# Tuning a minibinder against ubiquitin conjugation factor E4 B

The target is ubiquitin conjugation factor E4 B, a protein that helps build ubiquitin chains.

Target sequence: SSDRNSQELADRLAAMLNLNLQQLCGPKCKNLKVKKPEKYGFEPKKLVELLTDLYLHLDCPEFIACLANDERSYRKELYDTAVARMEKSTIKTSMDIEHFKDLARRVEECRIKLNKAEVDYGEIPDEFKDPLMDTLMRDPVLLPTSGTVMDRSIILRHLLNSSTDPFNRQELTEDMLKPETNLKKRIDNWIKE

Starting binder, 63 residues: MSVKAIRILIAFADTFRQIFQLLAAGPDSEAELGRLIRLYRRLKRLGRETEDQVRRDAIRAAQ

In silico complex, binder last:
Amino acid sequence: SSDRNSQELADRLAAMLNLNLQQLCGPKCKNLKVKKPEKYGFEPKKLVELLTDLYLHLDCPEFIACLANDERSYRKELYDTAVARMEKSTIKTSMDIEHFKDLARRVEECRIKLNKAEVDYGEIPDEFKDPLMDTLMRDPVLLPTSGTVMDRSIILRHLLNSSTDPFNRQELTEDMLKPETNLKKRIDNWIKE
Amino acid sequence: MSVKAIRILIAFADTFRQIFQLLAAGPDSEAELGRLIRLYRRLKRLGRETEDQVRRDAIRAAQ
Repeated sequence: SSDRNSQELADRLAAMLNLNLQQLCGPKCKNLKVKKPEKYGFEPKKLVELLTDLYLHLDCPEFIACLANDERSYRKELYDTAVARMEKSTIKTSMDIEHFKDLARRVEECRIKLNKAEVDYGEIPDEFKDPLMDTLMRDPVLLPTSGTVMDRSIILRHLLNSSTDPFNRQELTEDMLKPETNLKKRIDNWIKE
Repeated sequence: MSVKAIRILIAFADTFRQIFQLLAAGPDSEAELGRLIRLYRRLKRLGRETEDQVRRDAIRAAQ
């Protein structure tokens, strides 16, 4: 398979995992309730274990970079919360917990390097800014449902959570996105200056 | 890691998302609880499939 397709899938997976972690360990996690979960074989504490196990399975430099590059969902505090929960639990070994802590440290180190390498473009023209994040659109796409142009990476991460156009809630799927090639050329030319 | 392993992991992550959406909505009917249980079972199965596929990929890379 092509390296481009593999990279896009890895980026998508990293964003999905970070979003799931945010939902489990973020500020609103206490709203998750099921009556008598043990009766149905459902173990709510197991969700953190299963998710963090996946991070440990995927531990390699390329995936660490994908996790760190997820500006929308990555937060160091989420990983710290996951560690605290695993330390209170009996379902994961001390060695696995230390492995996850080291993984989290490496993600944060990578995030810090990415922040230092980030170029200050100065005043970005409004037409080149993503409407959700106010950041430069490196890969602009058209949402045919609303007529909105936004960055591919940002809309793909939104579609992981909801198959809707974020601006009008109409049904939207990845294959409906239309590249804005002329705009991309204009942005790329602007960056060279 | 193979494209096959990545696809299984994407299915795992999407199943996890569906579980979380259902939990956040507060499932209390038998139909909602049944769906939650089926999604949870699917999540565990995909986890095992991931481990199996990762192991197969590691064996191939060692050859």

The site is largely helical and hydrophobic. The target's Leu9, Leu13, Met16, Leu24, Leu47, Leu50, Leu51, Leu54 and Leu58 lie among polar residues such as Asn20, Gln23 and His57, while its loops contribute Leu32, Val34, Phe42 and Glu43. The binder meets this surface with two helices.

All structures and outcomes here are computed predictions, and none has been tested by experiment.

## Round 1: P27Q

P27Q in the binder is expected to lower affinity for the target. Binder Pro27, in the loop between the helices, rests against target Val34. The glutamine variant cannot be placed reliably, so its contacts are unknown. Proline may help both by offering a nonpolar surface and by stiffening the loop. The starting design remains the running best.

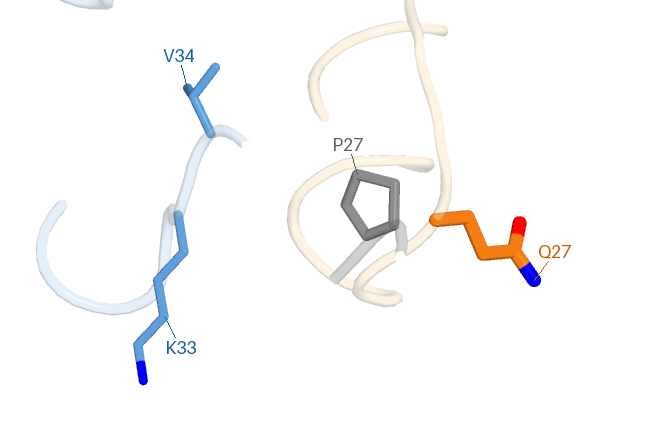
P27Q near target Lys33 and Val34, with the old side chain gray, the new one orange and target residues blue. These views use one predicted model apiece and draw its polar contacts as dashes; the description keeps to bonds found in a majority of the models.

## Round 2: R17Y

According to the prediction, the R17Y variant binds the target about as well as the running best. Binder Arg17, on helix 1, only grazes target Asn20 and Leu160, and tyrosine only grazes Asn20. There seems to be little contact to lose, and the mutation is not kept.

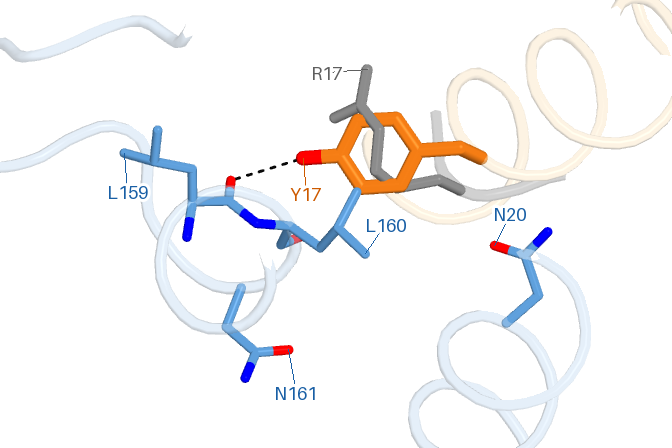
R17Y with target Asn20, Leu159, Leu160 and Asn161.

## Round 3: L43E

L43E likely makes the binder looser than the running best. Binder Leu43, on helix 2, packs against target Leu50, whereas the glutamate variant has no dependable bound position. A plausible cause is the cost of pulling a charged group out of water to face a hydrocarbon. Leucine stays.

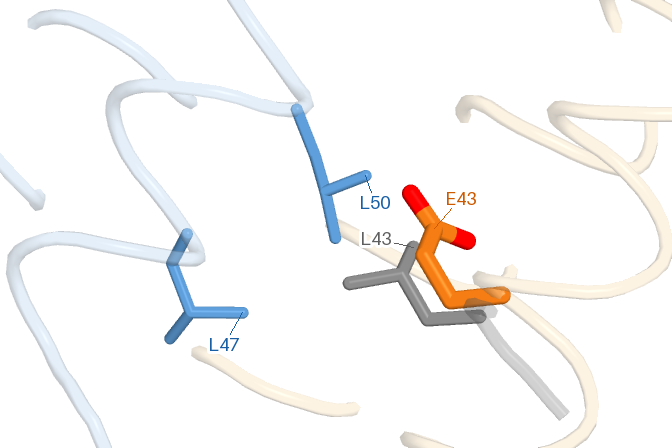
L43E beside target Leu47 and Leu50.

## Round 4: F20Q

F20Q is a predicted loss for binding. The ring of binder Phe20, on helix 1, lies against target Gln23 and Leu32. How the variant sits on the target is uncertain, so the contacts cannot settle the cause. Glutamine's long polar side chain may be a poor fit in this design, and phenylalanine is retained.

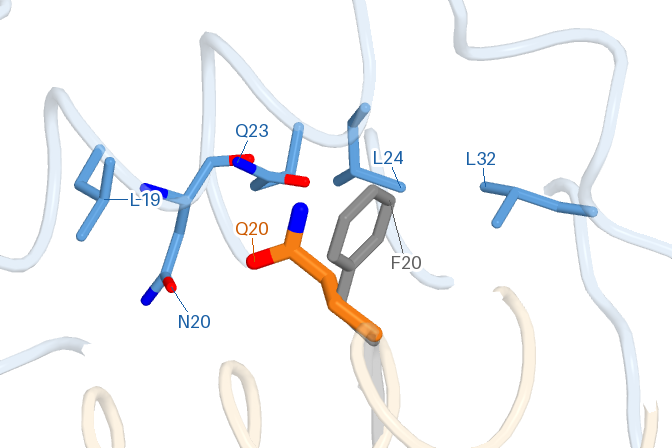
F20Q, laid onto the earlier design's pose, with target Asn20, Gln23, Leu24 and Leu32.

## Round 5: R17L

R17L in the binder is expected to leave affinity for the target essentially intact. Unlike the loosely engaged arginine, leucine packs against target Leu19 and has a backbone hydrogen bond to target Asn20. Elsewhere, gains such as binder Ile10 reaching target Leu13 may be offset by losses such as binder Leu36 leaving target Phe42. The running best is unchanged.

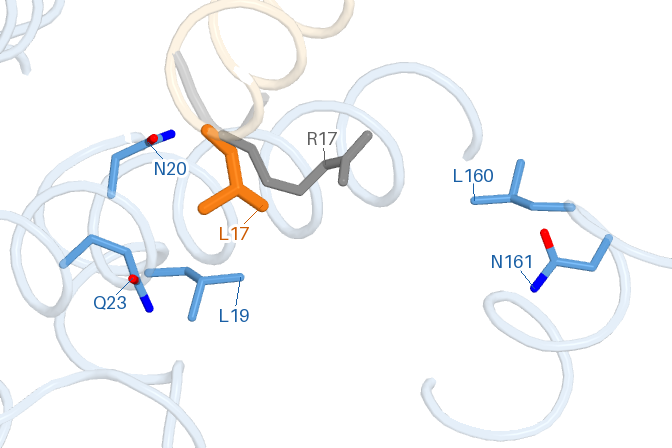
R17L with target Leu19, Asn20, Gln23 and Leu160.

## Round 6: L33R

According to the prediction, the L33R variant binds the target worse than the running best. Binder Leu33, on helix 2, leans on target Tyr40. With arginine, no trustworthy arrangement of the complex emerges. A compact nonpolar side chain probably suits this spot better than a long charged one, and leucine stays.

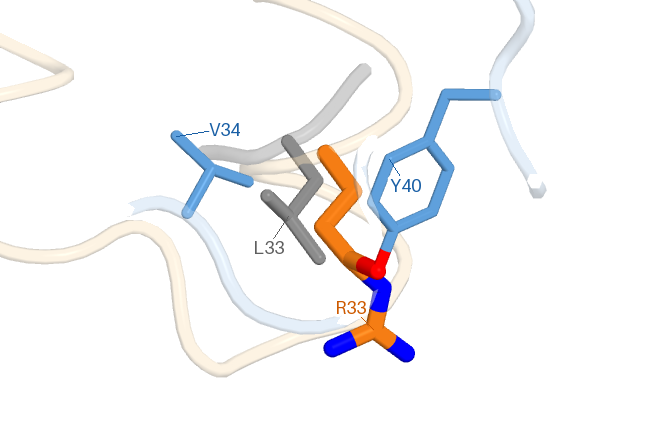
L33R near target Val34 and Tyr40.

## Round 7: L36I

L36I likely makes the binder neither tighter nor looser than the running best. On helix 2, isoleucine meets target Phe42 as binder Leu36 does, which is reasonable for hydrophobic side chains of equal size. The hydrogen bond from binder Glu51 to target His57 disappears at no evident cost. The mutation is not carried forward.

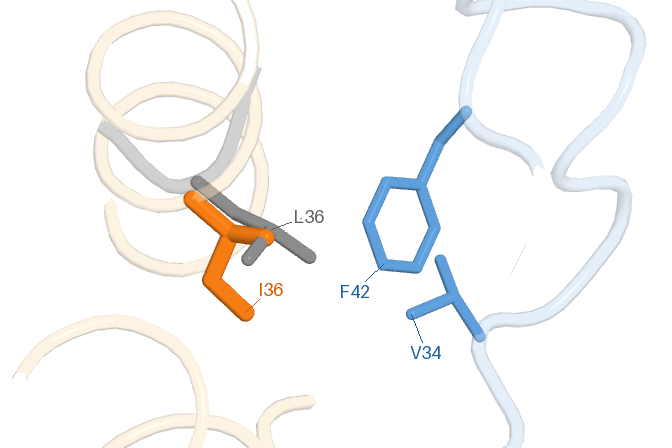
L36I beside target Val34 and Phe42.

## Round 8: Y40Q

Y40Q is predicted to be roughly neutral for binding. The binder's Tyr40, on helix 2, packs against target Phe42, Lys46 and Leu47. Glutamine keeps the Phe42 contact and forms hydrogen bonds to the backbone of target Gly41 and Glu43, which may compensate for the lost packing. Tyrosine remains in place.

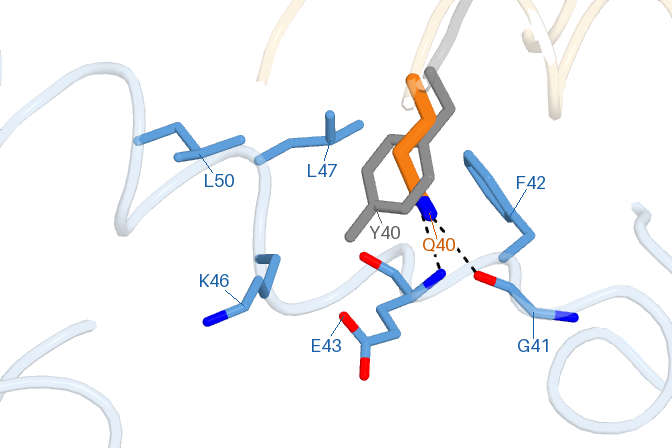
Y40Q among target Gly41, Phe42, Glu43, Lys46 and Leu47.

## Round 9: R17M

R17M in the binder is expected to leave affinity about where it is. Methionine merely brushes target Met16, Leu19 and Asn20, and binder Leu36 loses its contact with target Phe42. Charged, aromatic and aliphatic residues all fare alike at binder position 17, suggesting that it is peripheral. Arginine stays.

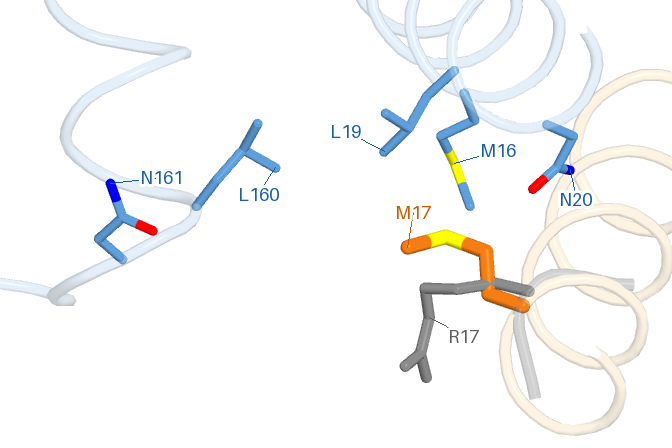
R17M with target Met16, Leu19, Asn20 and Leu160.

## Round 10: E51R

According to the prediction, the E51R variant binds the target better than the running best. Binder Glu51, on helix 2, both packs against target His57 and hydrogen-bonds to it. Arginine keeps only the packing, while binder Lys44 gains contact with target Leu50. The helix may settle more favorably, outweighing the lost bond. E51R joins the running best.

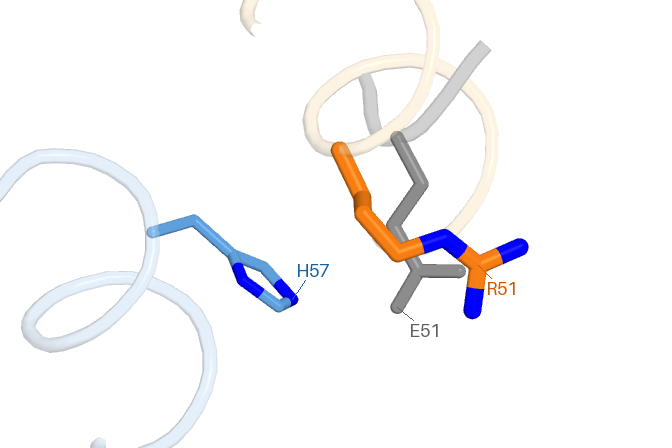
E51R next to target His57.

## Round 11: Y40D

Y40D likely makes the binder far looser than the running best. Binder Tyr40 covers target Phe42, Lys46 and Leu47, but the aspartate variant cannot be positioned with confidence. Since glutamine is tolerated in round 8, losing the ring is probably not the whole story. Aspartate is shorter and would bring a negative charge near hydrophobic residues and target Glu43. The mutation is dropped.

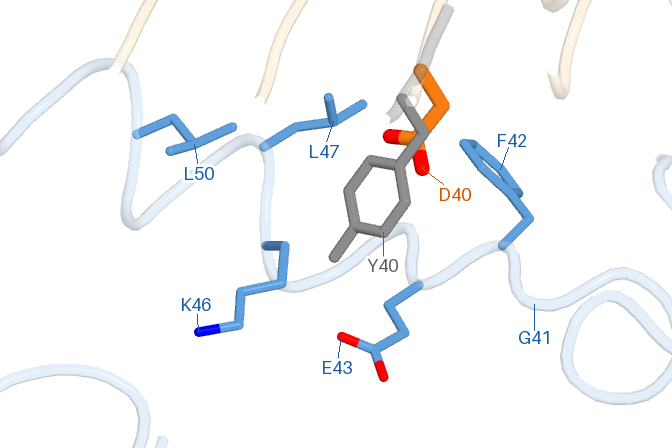
Y40D among target Phe42, Glu43, Lys46, Leu47 and Leu50.

## Round 12: I37G

I37G is a large predicted gain for binding. Binder Ile37, on helix 2, presses on target Tyr40, which glycine hardly reaches. On helix 1, however, Arg17 now meets target Gln23, and Phe20 meets target Leu24 and Leu47. The binder's own Tyr40 gives up target Lys46.

Glycine usually destabilizes helices, but removing bulk here may let the whole binder seat better. I37G is carried forward alongside E51R.

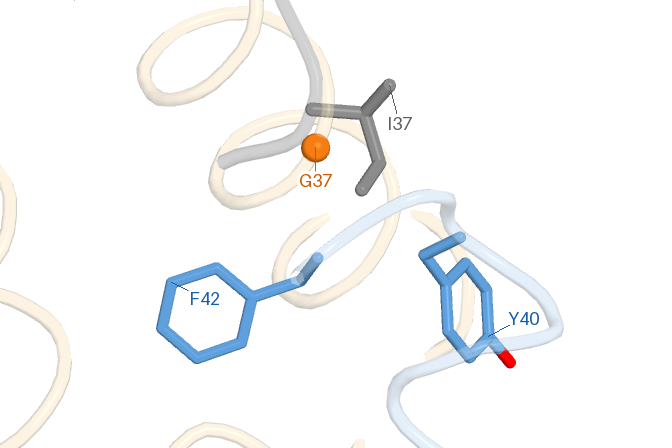
I37G near target Tyr40 and Phe42.

## Round 13: T50W

T50W in the binder is expected to lower affinity for the target. Binder Thr50, on helix 2, sits against target Leu54, while tryptophan contacts target His57 instead. Binder Arg7 and Ile10 pick up target Leu9, but binder Phe12 loses target Leu50 and Leu51, and binder Arg17 loses target Gln23. The bulky ring may shift the binder away from those central leucines. Threonine stays.

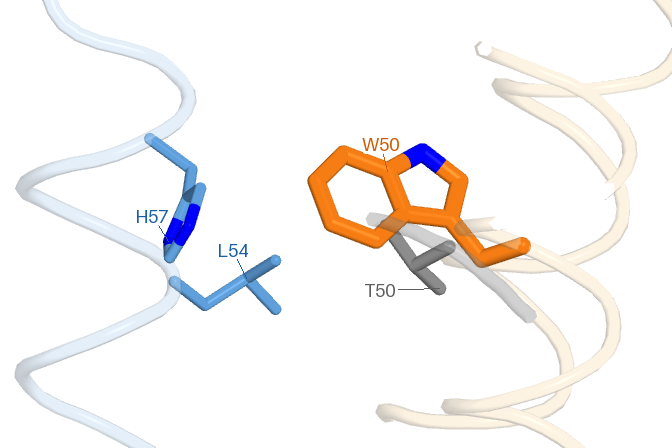
T50W beside target Leu54 and His57.

## Round 14: L36S

According to the prediction, the L36S variant binds the target far worse than the running best. Binder Leu36 now contacts both Val34 and Phe42 of the target, whereas serine scarcely reaches Phe42. Binder Ile19 gains target Leu47, but the losses include binder Phe12 against target Leu50 and the backbone hydrogen bond from binder Ala13 to target Asn20. Together with L36I, this suggests a need for hydrophobic bulk. Leucine is kept.

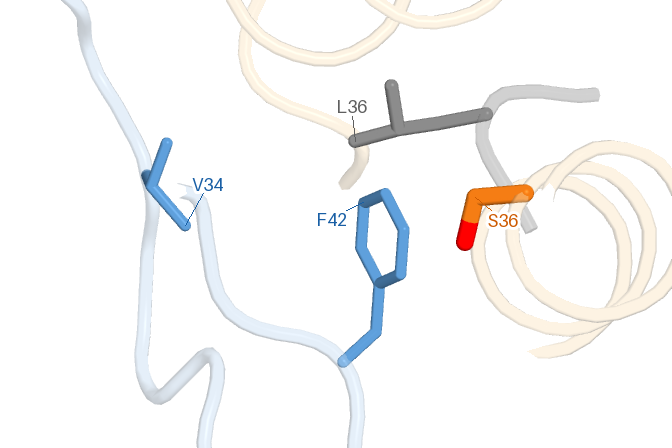
L36S with target Val34 and Phe42.

## Round 15: L9A

L9A likely makes the binder far tighter than the running best. The binder's Leu9, on helix 1, touches target Leu13, Leu54 and Leu58, and alanine retains Leu13 and Leu58. Although binder Arg17 loses target Gln23, the binder's N-terminal end engages more fully: Met1, Val3 and Ile6 reach target Phe63, Ser6 and Ala10, respectively.

Leucine may act as a spacer that a small, helix-friendly alanine removes. L9A enters the running best.

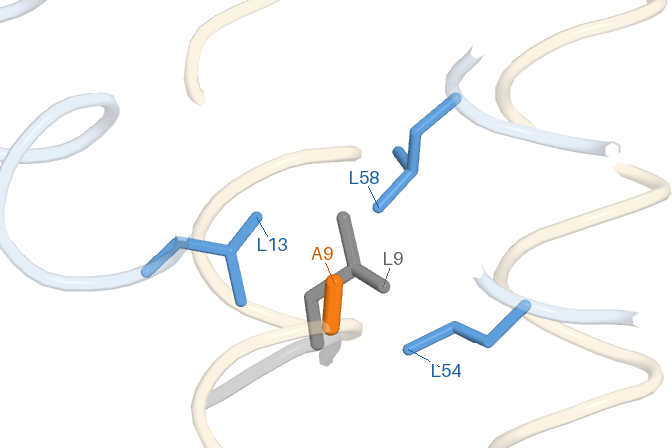
L9A among target Leu13, Leu54 and Leu58.

## Round 16: F16Y

F16Y is computed to be about neutral for binding. Binder Phe16, on helix 1, nestles among target Asn20, Leu24, Leu47 and Leu51. Tyrosine loses Leu24 but adds a hydrogen bond to the Leu47 backbone, and binder Ile19 slips off target Phe42. The new bond may only repay the lost packing and the cost of burying a hydroxyl. Phenylalanine stays.

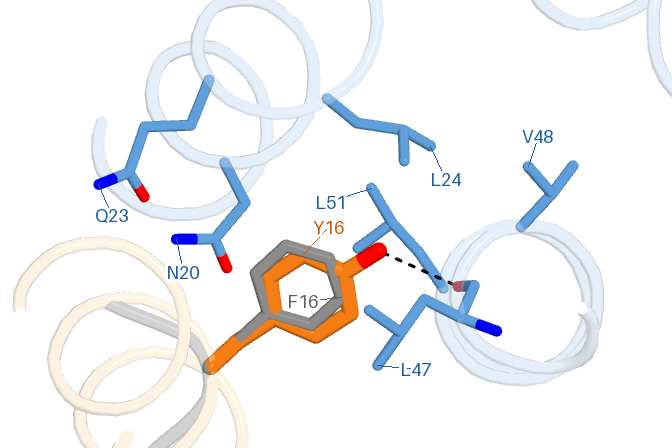
F16Y with target Asn20, Leu24, Leu47 and Leu51.

## Round 17: F20S

F20S in the binder is expected to leave affinity largely intact. Binder Phe20 now lies against target Gln23, Leu24 and Leu47, while serine only skims Gln23. Binder Phe16 and Ile19 also lose target Leu24 and Phe42, respectively. The contacts do not explain why serine is tolerated when glutamine is not, though the two are tried in different backgrounds. F20S is not adopted.

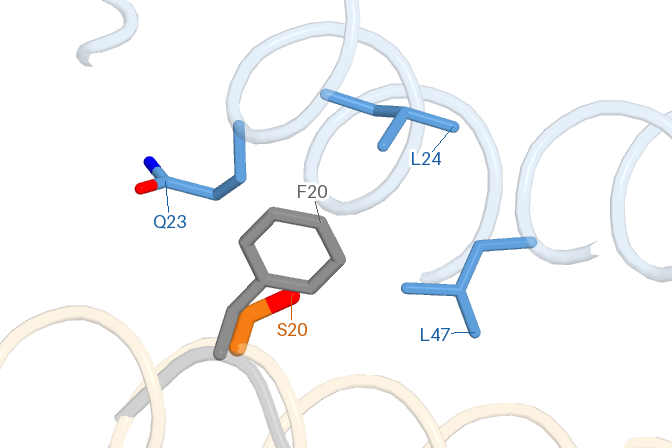
F20S near target Gln23, Leu24 and Leu47.

## The best design

The overall best combines L9A, I37G and E51R. It is predicted to bind far better than the start, and its interface is modelled with confidence.

Final sequence: MSVKAIRIAIAFADTFRQIFQLLAAGPDSEAELGRLGRLYRRLKRLGRETRDQVRRDAIRAAQ

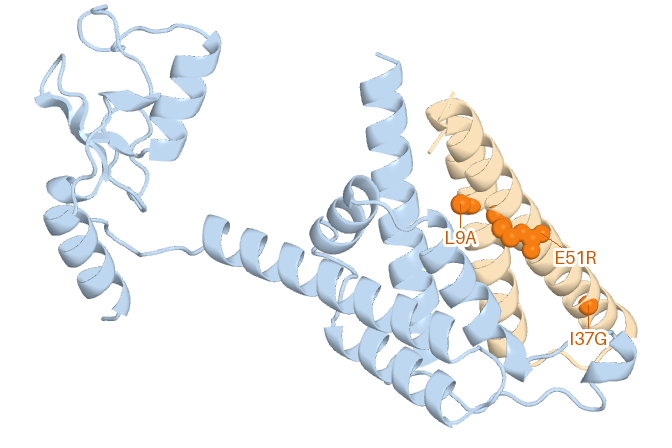
The final complex, with the target pale blue, the binder pale orange and side chains that differ from the start as orange spheres.

## What this target wants from a binder

The predictions favor a hydrophobic face on helix 1, where binder Ile6, Ile10, Phe12 and Phe16 cover the target's leucine-rich helices. Of these, only position 16 is varied, and it accepts phenylalanine or tyrosine. Further along the binder, they favor Pro27 in the loop, Leu33 against target Tyr40, leucine or isoleucine at 36 against target Phe42, and Leu43 near target Leu50.

Small residues matter too. Alanine at binder position 9 and glycine at 37 give the largest predicted gains, probably by letting other residues reach the target. Arginine is preferred to glutamate at binder position 51, facing target His57. Binder position 40 accepts tyrosine or glutamine, 17 tolerates every residue tried, and 20 accepts phenylalanine or, in the final background, serine.

The predictions argue most strongly against aspartate at binder position 40 and serine at 36. They also disfavor arginine at 33, glutamate at 43, glutamine at 20 or 27, and tryptophan in place of the compact Thr50.